The target, a HicB-like antitoxin domain-containing protein from Staphylococcus delphini: MKYHFYAVLQQEGTDYNVYFPDLPGVITCGSDIEEAVFMAQDALKGHLFVMEDDNDAIPRPSKFQELMNNLDTNEQLQLVTVETYQ
The starting binder, a three-helix miniprotein of 64 residues: MSEYQKLQRKAYRAFRKGNVEELEKIIKEIEKSGLDDKSKKLAIKIINKIKMLLKAILEEKENQ

Modelled complex:
Amino acid sequence: MKYHFYAVLQQEGTDYNVYFPDLPGVITCGSDIEEAVFMAQDALKGHLFVMEDDNDAIPRPSKFQELMNNLDTNEQLQLVTVETYQ
Amino acid sequence: MSEYQKLQRKAYRAFRKGNVEELEKIIKEIEKSGLDDKSKKLAIKIINKIKMLLKAILEEKENQ
Repeated sequence: MKYHFYAVLQQEGTDYNVYFPDLPGVITCGSDIEEAVFMAQDALKGHLFVMEDDNDAIPRPSKFQELMNNLDTNEQLQLVTVETYQ
Repeated sequence: MSEYQKLQRKAYRAFRKGNVEELEKIIKEIEKSGLDDKSKKLAIKIINKIKMLLKAILEEKENQ
């Protein structure tokens, strides 16, 4: 299955906290944007595997506009695409 | 499945069940694991953030 979810990268000093508005509990971080995106992809993929294994309902991803208006000044959106199985 | 992905799976399931105590146990397991220090610190930081989110959700639900 192939998925597209927006991650929020929240800057904290030189580090970034990462969370997914549509998937509470999918949280990670990185020391720069490149690491934060890598960690977001890894966290999202692992989380979706668990949800598929447990037959959890996977929510509809929010649209860019639905999220953009609610961001803090230290936050930015990143579209994260992952695939759980070929 | 990598060791990191197995920890994420455990943490997510604990989060979904509302089990803060299990998240605390996972942190202790990471502290005693064979992971390198950088990986331990990162994993513990992440699990603590998940725990704090869960505590906030449970507190809000209680105050409803």

The site considered here combined several elements of the target. Its helices contributed E35, M39, D42, A43, G46, H47 and the run from F49 to D54; its strands contributed E12, D15, N17, I27, T28 and C29; and its loops contributed P24, G25, V26 and D56. The surface was therefore mixed, with greasy patches around I27, C29 and V50 and acidic residues scattered between them.

The starting binder met this surface with its first and third helices. On helix 1, Y4 lay against the target's M39, Y12 against H47, V50 and M51, and F15 against P24 and G25. R9 rested on V50, while R13 and R16 formed salt bridges with acidic target residues, R13 with D54 and R16 with both D54 and D56. On helix 3, K45 paired with D15, I46 covered T28 and C29, K49 hydrogen-bonded to N17 while lying on I27, and I50 and L53 also rested on I27. The structures and the binding outcomes alike were estimates from a computational model, plausible perhaps, but never tested by experiment; whether any of these designs truly binds is unknown.

The first variant carried Q8R, on helix 1. Against the target, the Q8R form was predicted to perform on a par with the starting design, which was kept. Q8 had made only slight contact with the target's D42 and A43. The model gave no dependable placement for R8, so the contacts could not show whether its positive charge ever met D42.

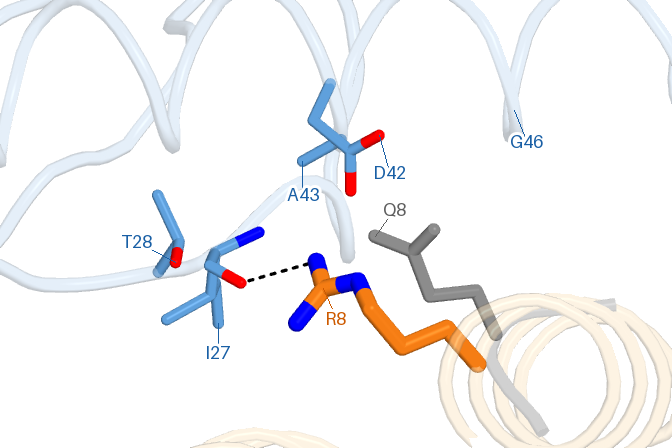
Close-up of Q8R, with the old side chain in gray, the new one in orange and target residues including D42, A43 and G46 in blue. Only one of the repeated predictions is pictured each time, with dashes for its possible hydrogen bonds; the description keeps to bonds found in a majority of the models.

The next variant placed a greasy side chain at the same position, Q8L. Its engagement with the target likely remained steady, by the same predictions, and the swap was not carried forward. L8, too, lacked a reliable modelled position. Neither a charged nor an apolar side chain changed the forecast here, which suggests that this position mattered little in the starting design.

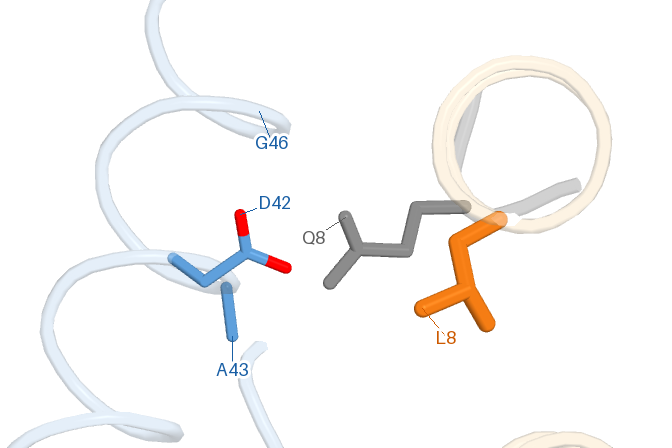
Close-up of Q8L beside the target's D42, A43 and G46.

Three swaps were then made together: R13K + R16N + I46M. For binding to the target, the combination was predicted to be harmful, and the starting design stayed in place. In that design, R13 and R16 held salt bridges to the target's acidic residues, and I46 covered T28 and C29. None of the three replacements was placed with confidence. R16N removed a positive charge, whereas R13K kept one and I46M remained apolar; the trial could not say which swap was responsible.

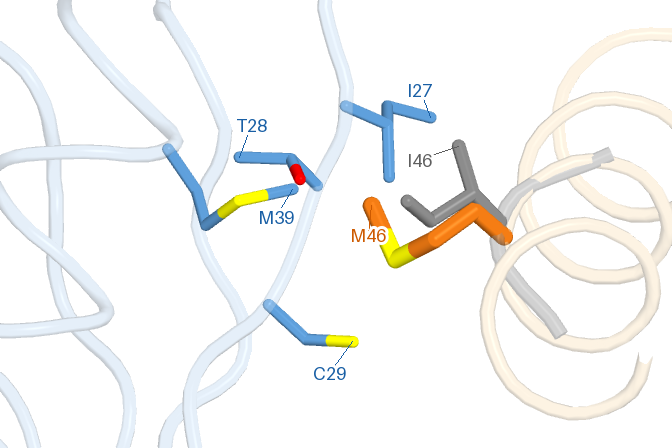
Close-up of I46M, laid onto the earlier design's pose, near the target's I27, T28, C29 and M39.

F15T followed, near the end of helix 1. The model judged F15T in the binder likely a poorer binder than the best design so far, still the starting one, and it was dropped. F15 had set its aromatic ring against the target's P24 and G25. T15 is much smaller and had no trustworthy modelled pose; the probable cost was the loss of apolar surface over that loop.

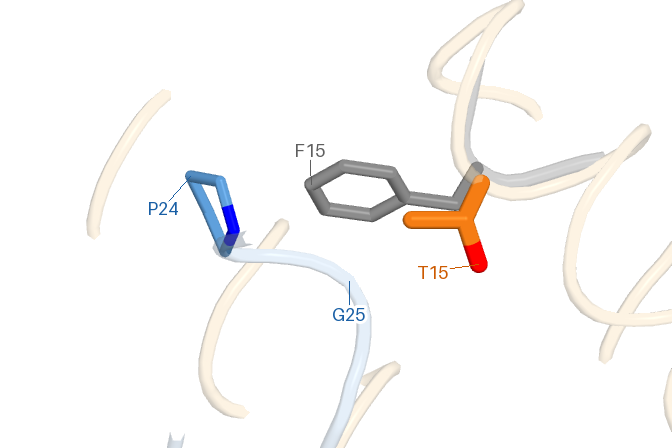
Close-up of F15T at the target's P24 and G25.

On helix 3, the next variant carried L53Q. Bottom line on L53Q: improved binding, as predicted, and the swap was carried forward. L53 had rested on the target's I27. Q53 kept that contact and added a hydrogen bond from its side chain to the backbone of G25. A plausible reading is that the polar end of Q53 suited the exposed loop backbone while the rest of the side chain still covered I27.

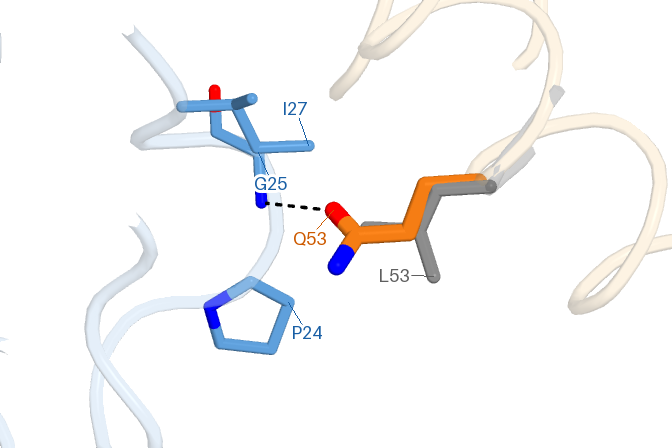
Close-up of L53Q near the target's P24, G25 and I27.

With Q53 in place, L42M was tried on helix 3. Against the target, the L42M form was predicted to perform on a par with the best design so far, and it was not adopted. L42 had only brushed the target's C29 and M39, whereas M42 lay more firmly on C29, and Q53 gained contact with P24. These modest gains did not move the forecast, perhaps because one apolar side chain had simply replaced another.

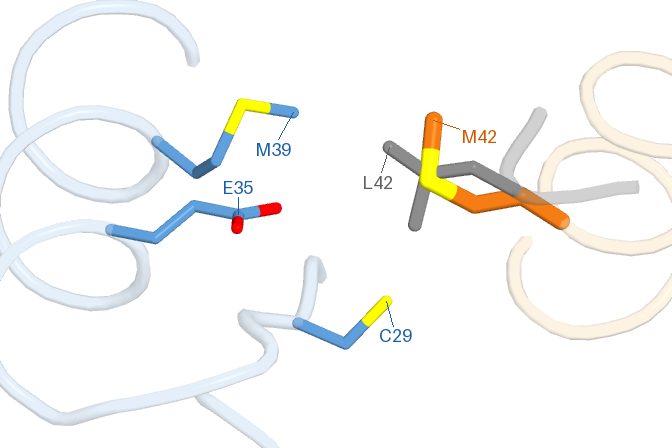
Close-up of L42M near the target's C29, E35 and M39.

The following variant carried K49M, also on helix 3. Its engagement with the target likely intensified, according to the model, and M49 joined Q53 in the best design. K49 had hydrogen-bonded to the target's N17 and lain on I27. M49 gave up that hydrogen bond but covered N17, I27 and C29. The likely reason is that an uncharged, flexible side chain suited this largely apolar strand surface better than lysine did.

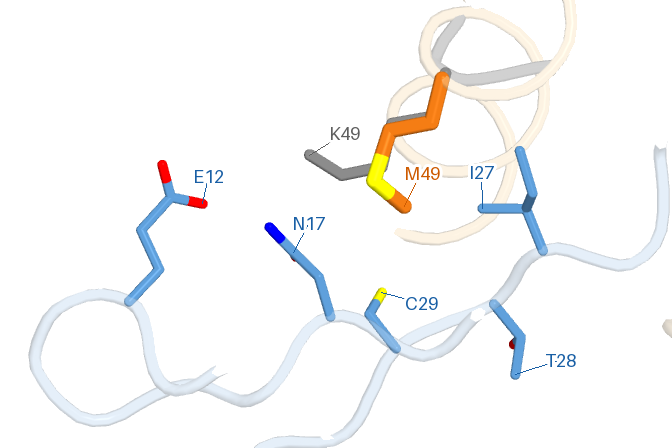
Close-up of K49M over the target's strand residues, including N17, I27 and C29.

Three swaps came together next: Y4W + E21K + L42M. For binding to the target, the set was predicted to be beneficial, and all three were carried forward. On helix 1, Y4 had touched M39 and D42 lightly; W4 touched only M39, and no more firmly. On helix 2, residue 21 had no steady target contact before or after. M42 again lay on C29, while K45 lost its contact with that residue. The contacts did not account clearly for the gain. L42M alone had been neutral in an earlier background, so the credit could not be assigned to any one swap.

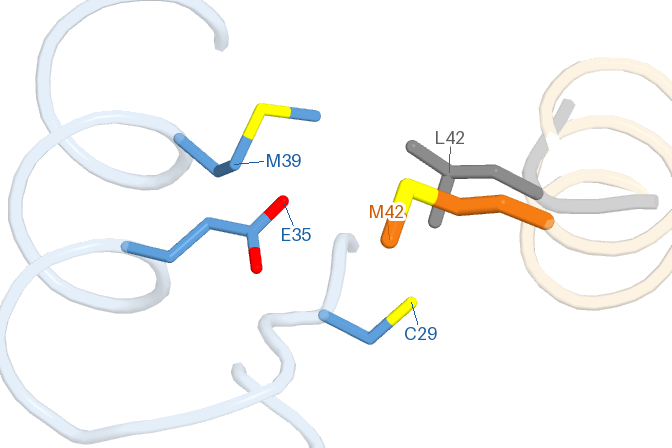
Close-up of L42M, one of three joint swaps, near the target's C29, E35 and M39.

Another triple variant combined Q5R + R13N + I57L. The model rated Q5R + R13N + I57L in the binder likely a poorer binder than the best design so far, and none of the three was kept. At position 5, a hydrogen bond to the target's D42 became a salt bridge. At position 57, both side chains only grazed P24. The clearest loss was at position 13, where R13 had rested on V50 and paired with D54, while N13 barely reached either. Losing that charge may have hurt, but the swaps were not separated.

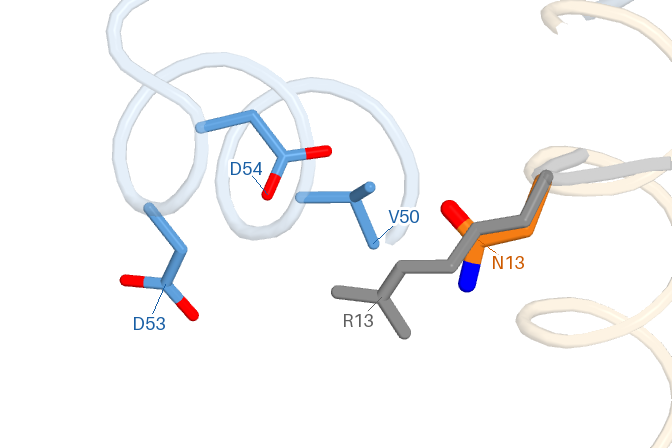
Close-up of R13N near the target's V50, D53 and D54.

R16Y was tested next, on helix 1. Bottom line on R16Y: poorer binding, by prediction, and R16 was retained. R16 had formed salt bridges with the target's D54 and D56. Y16 only grazed D56, and Q53 on helix 3 lost its contact with P24. A bulky aromatic ring, unable to replace arginine's charge, may have been a poor fit beside these acidic residues.

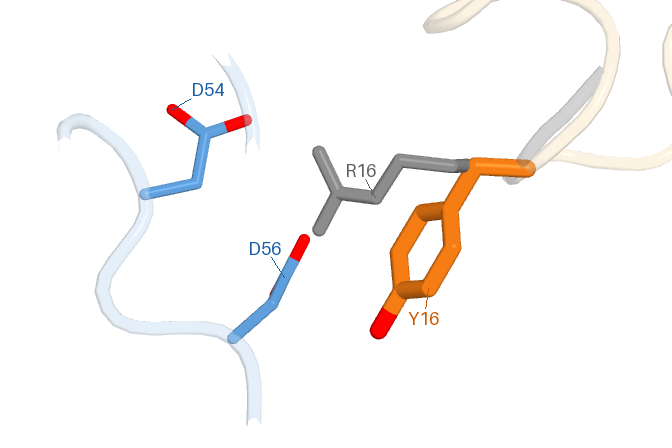
Close-up of R16Y near the target's D54 and D56.

The next variant carried K45S, on helix 3. Against the target, the K45S form was predicted to perform worse than the best design so far, and K45 stayed. In that design, K45 had a salt bridge with the target's E12 and a hydrogen bond to N17. S45 made no lasting contact, and Q53 again lost P24. Serine is short and uncharged, so it probably could not replace lysine's reach or its attraction to the acidic side chain.

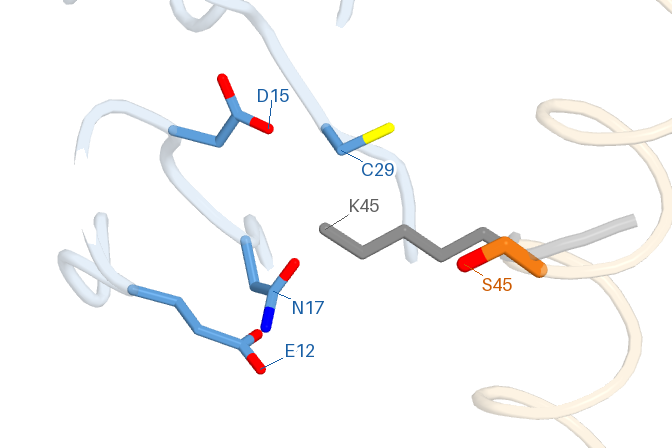
Close-up of K45S near the target's E12, D15, N17 and C29.

R16N then returned, this time alone. Its engagement with the target likely remained steady, the model suggested, and the best design was unchanged. N16 lost both salt bridges and only skimmed H47 and D56. Yet the forecast held, unlike that for R16Y. The arginine's charge therefore did not seem essential here, and the trouble with tyrosine may have owed more to its bulky ring than to the lost salt bridges.

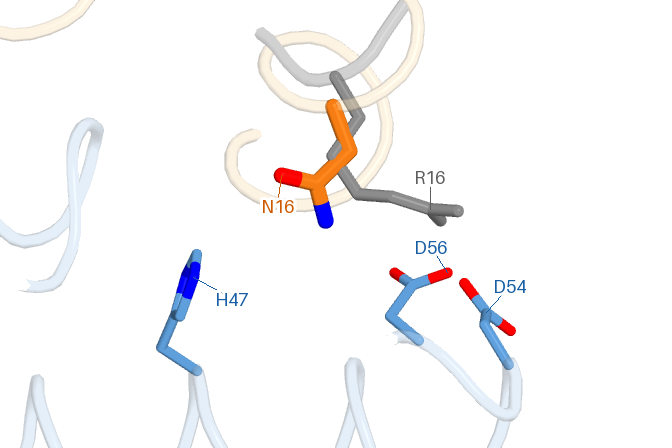
Close-up of R16N near the target's H47, D54 and D56.

The next swap was Y12F, in the middle of helix 1. For binding to the target, Y12F was predicted to be beneficial, and it was carried forward. Y12 had lain on H47 alone in the best design so far; F12 covered A43, G46 and H47. Elsewhere on the helix, Q8 gained contact with A43 and R9 with F49. Removing the polar hydroxyl may have let the ring settle more closely against this patch of the target's helix.

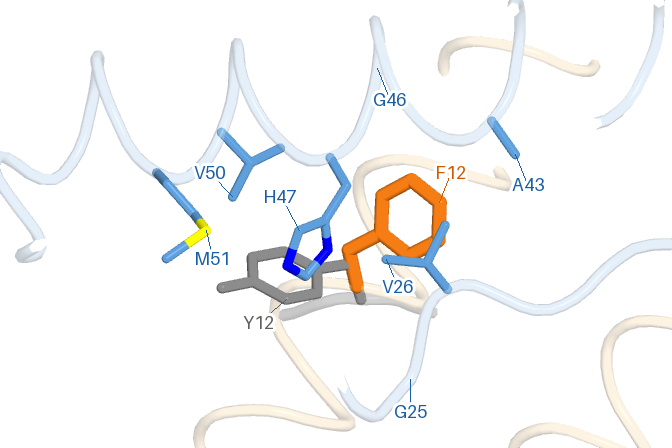
Close-up of Y12F near target residues including A43, G46, H47 and V50.

Position 42 was revisited with M42Q. The model rated M42Q in the binder likely on par with the best design so far, and M42 was retained. M42 had rested on the target's C29. Q42 kept that contact and added side-chain hydrogen bonds to the backbone of C29 and to E35. The extra polar contacts brought no predicted gain, possibly because they were offset by the cost of taking a polar side chain out of water.

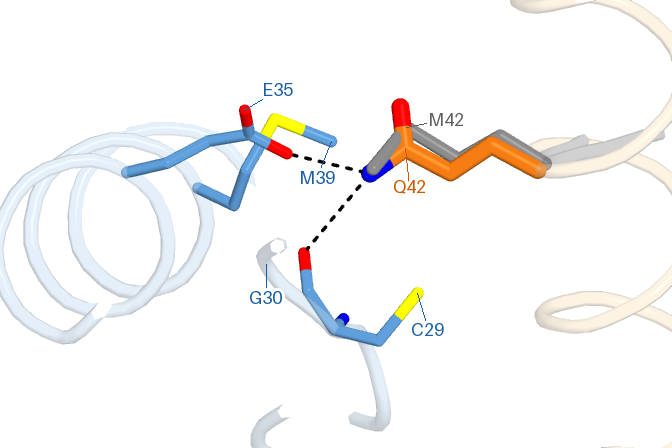
Close-up of M42Q near the target's C29, G30, E35 and M39.

I50L followed on helix 3. Bottom line on I50L: poorer binding, again as a prediction, and I50 remained. I50 had lain on the target's I27, whereas L50 lay on G25 instead. The two side chains are equally greasy and equal in size, so the difference probably came from shape: leucine's different branching seems to have cost the contact with I27.

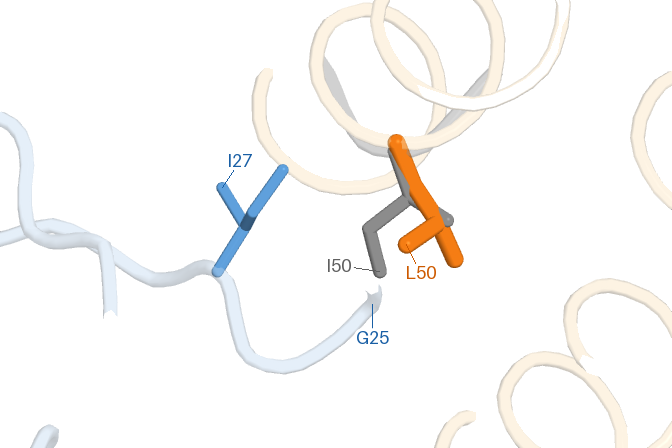
Close-up of I50L near the target's G25 and I27.

F12R put a charged side chain at position 12. Against the target, the F12R form was predicted to perform worse than the best design so far, and F12 was kept. R12 still lay on G46 and H47 but lost A43. Around it, Q5 lost its hydrogen bond to D42, Q8 its contact with A43, and R9 its contact with F49. A long, charged side chain probably sat poorly where the aromatic ring had been.

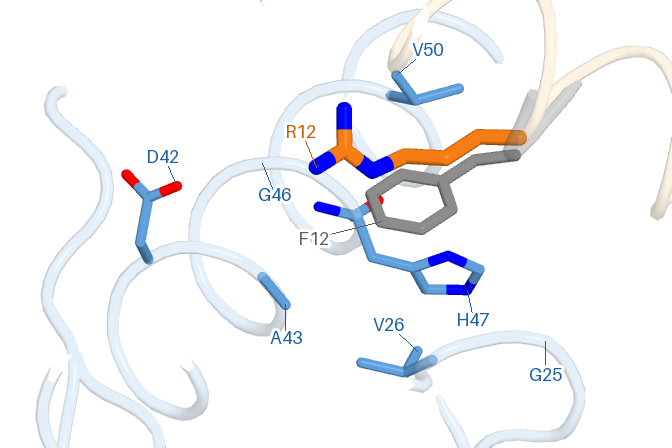
Close-up of F12R near target residues including D42, A43, G46 and H47.

The next variant carried R16M. Its engagement with the target likely remained steady, on the model's estimate, and R16 stayed. R16 had rested on M51 and D56 and formed a salt bridge with D56; M16 had no steady contact. F12 gained V50 and M51 but lost A43 and G46, and R9 lost F49. The new contacts of F12 may have offset some of the losses.

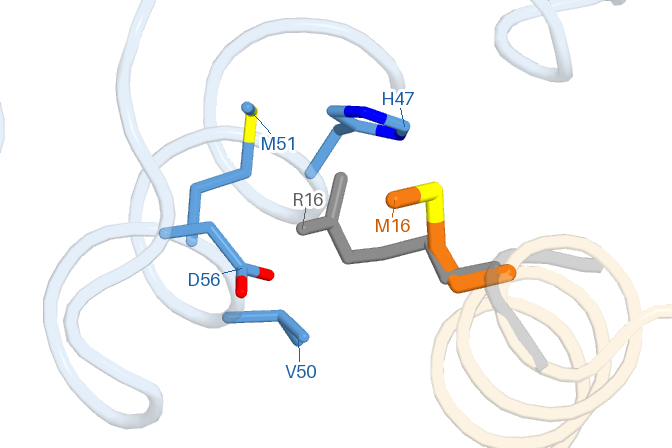
Close-up of R16M near the target's H47, V50, M51 and D56.

R16N was then tried again, now alongside F12. For binding to the target, R16N was predicted to be inconsequential, and it was not adopted. N16 touched H47, V50, M51 and D56 only weakly, without the salt bridge to D56. Meanwhile R9 gained contact with G46, and F12 with G25. As before, the loss of arginine's charge left the forecast level.

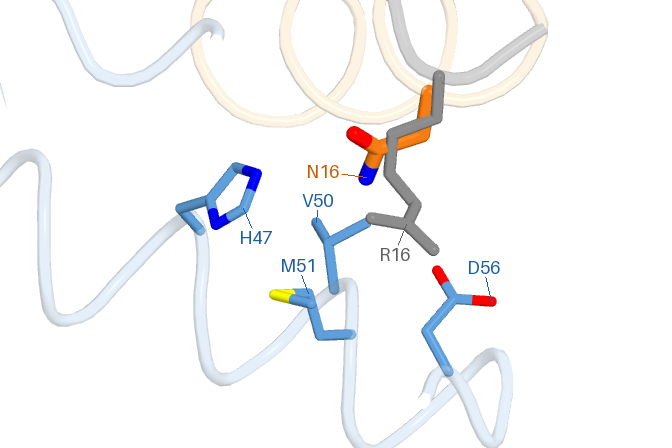
Close-up of R16N, with F12 present, near the target's H47, V50, M51 and D56.

The last variant carried F12S. The model rated F12S in the binder likely on par with the best design so far, and F12 was retained. S12 hydrogen-bonded to H47 and lay on H47 and V50, but contact with A43 and G46 was lost, as was Q8's contact with A43. The new hydrogen bond may have compensated for the missing ring. A small polar side chain was thus tolerated where arginine was not.

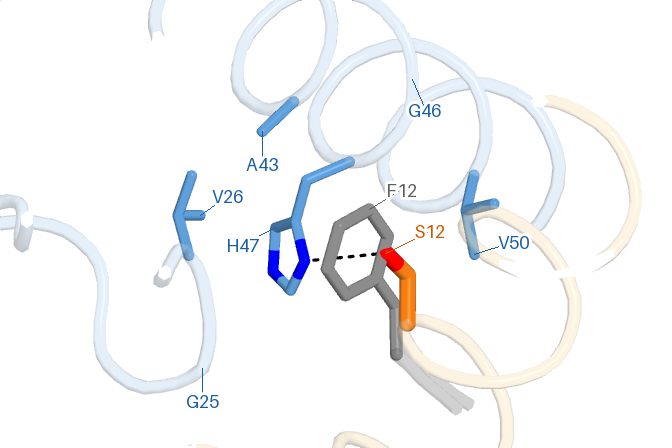
Close-up of F12S near the target's A43, G46, H47 and V50.

The overall best was therefore the variant that introduced Y12F, which combined Y4W, Y12F, E21K, L42M, K49M and L53Q. It was predicted to bind far better than the starting design, with a confidently modelled interface: MSEWQKLQRKAFRAFRKGNVKELEKIIKEIEKSGLDDKSKKMAIKIINMIKMQLKAILEEKENQ

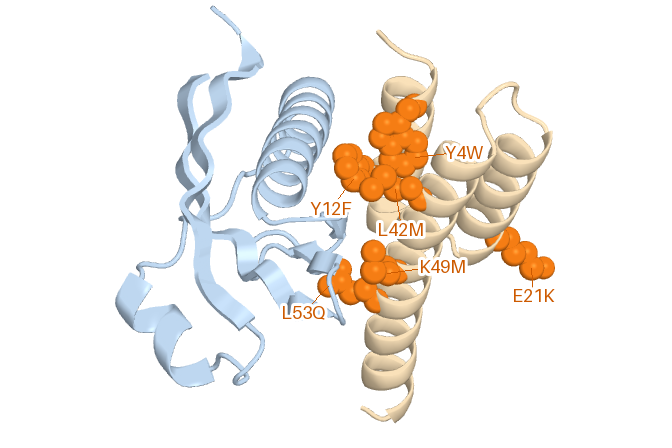
The whole final complex, with the target in pale blue, the binder in pale orange and the side chains that differ from the start as orange spheres.

Taken together, the predictions favored a binder that covered the target's strand and loop with helix 3 and its helical face with helix 1. On helix 3, position 49 favored flexible, apolar methionine over lysine, and position 50 favored isoleucine, whose contact with I27 was lost with leucine. Position 53 favored glutamine, which could cover I27 and also reach the backbone of G25. Position 45 called for a long, positively charged side chain near E12 and N17; serine was too little. Position 42 was forgiving, with leucine, methionine and glutamine all forecast about alike when swapped singly.

On helix 1, position 15 favored a large aromatic side chain against P24 and G25. At position 12, phenylalanine was preferred to tyrosine and arginine, although serine matched it, so a ring there was helpful rather than indispensable. At position 16, arginine could give way to asparagine or methionine without a predicted loss, but tyrosine was best avoided. Position 8 tolerated arginine or leucine in the starting design.

Other lessons remain provisional. Keeping R13 near V50 and D54 seems prudent, since both variants that replaced it were forecast to be poorer, but each also carried other swaps. The same caution applies to I46, and to the gain that arrived with Y4W, E21K and L42M together. More broadly, the predictions favored matching each side chain to its immediate surroundings over simply adding contacts: extra hydrogen bonds at position 42 brought no gain, and lost salt bridges at position 16 were not always costly.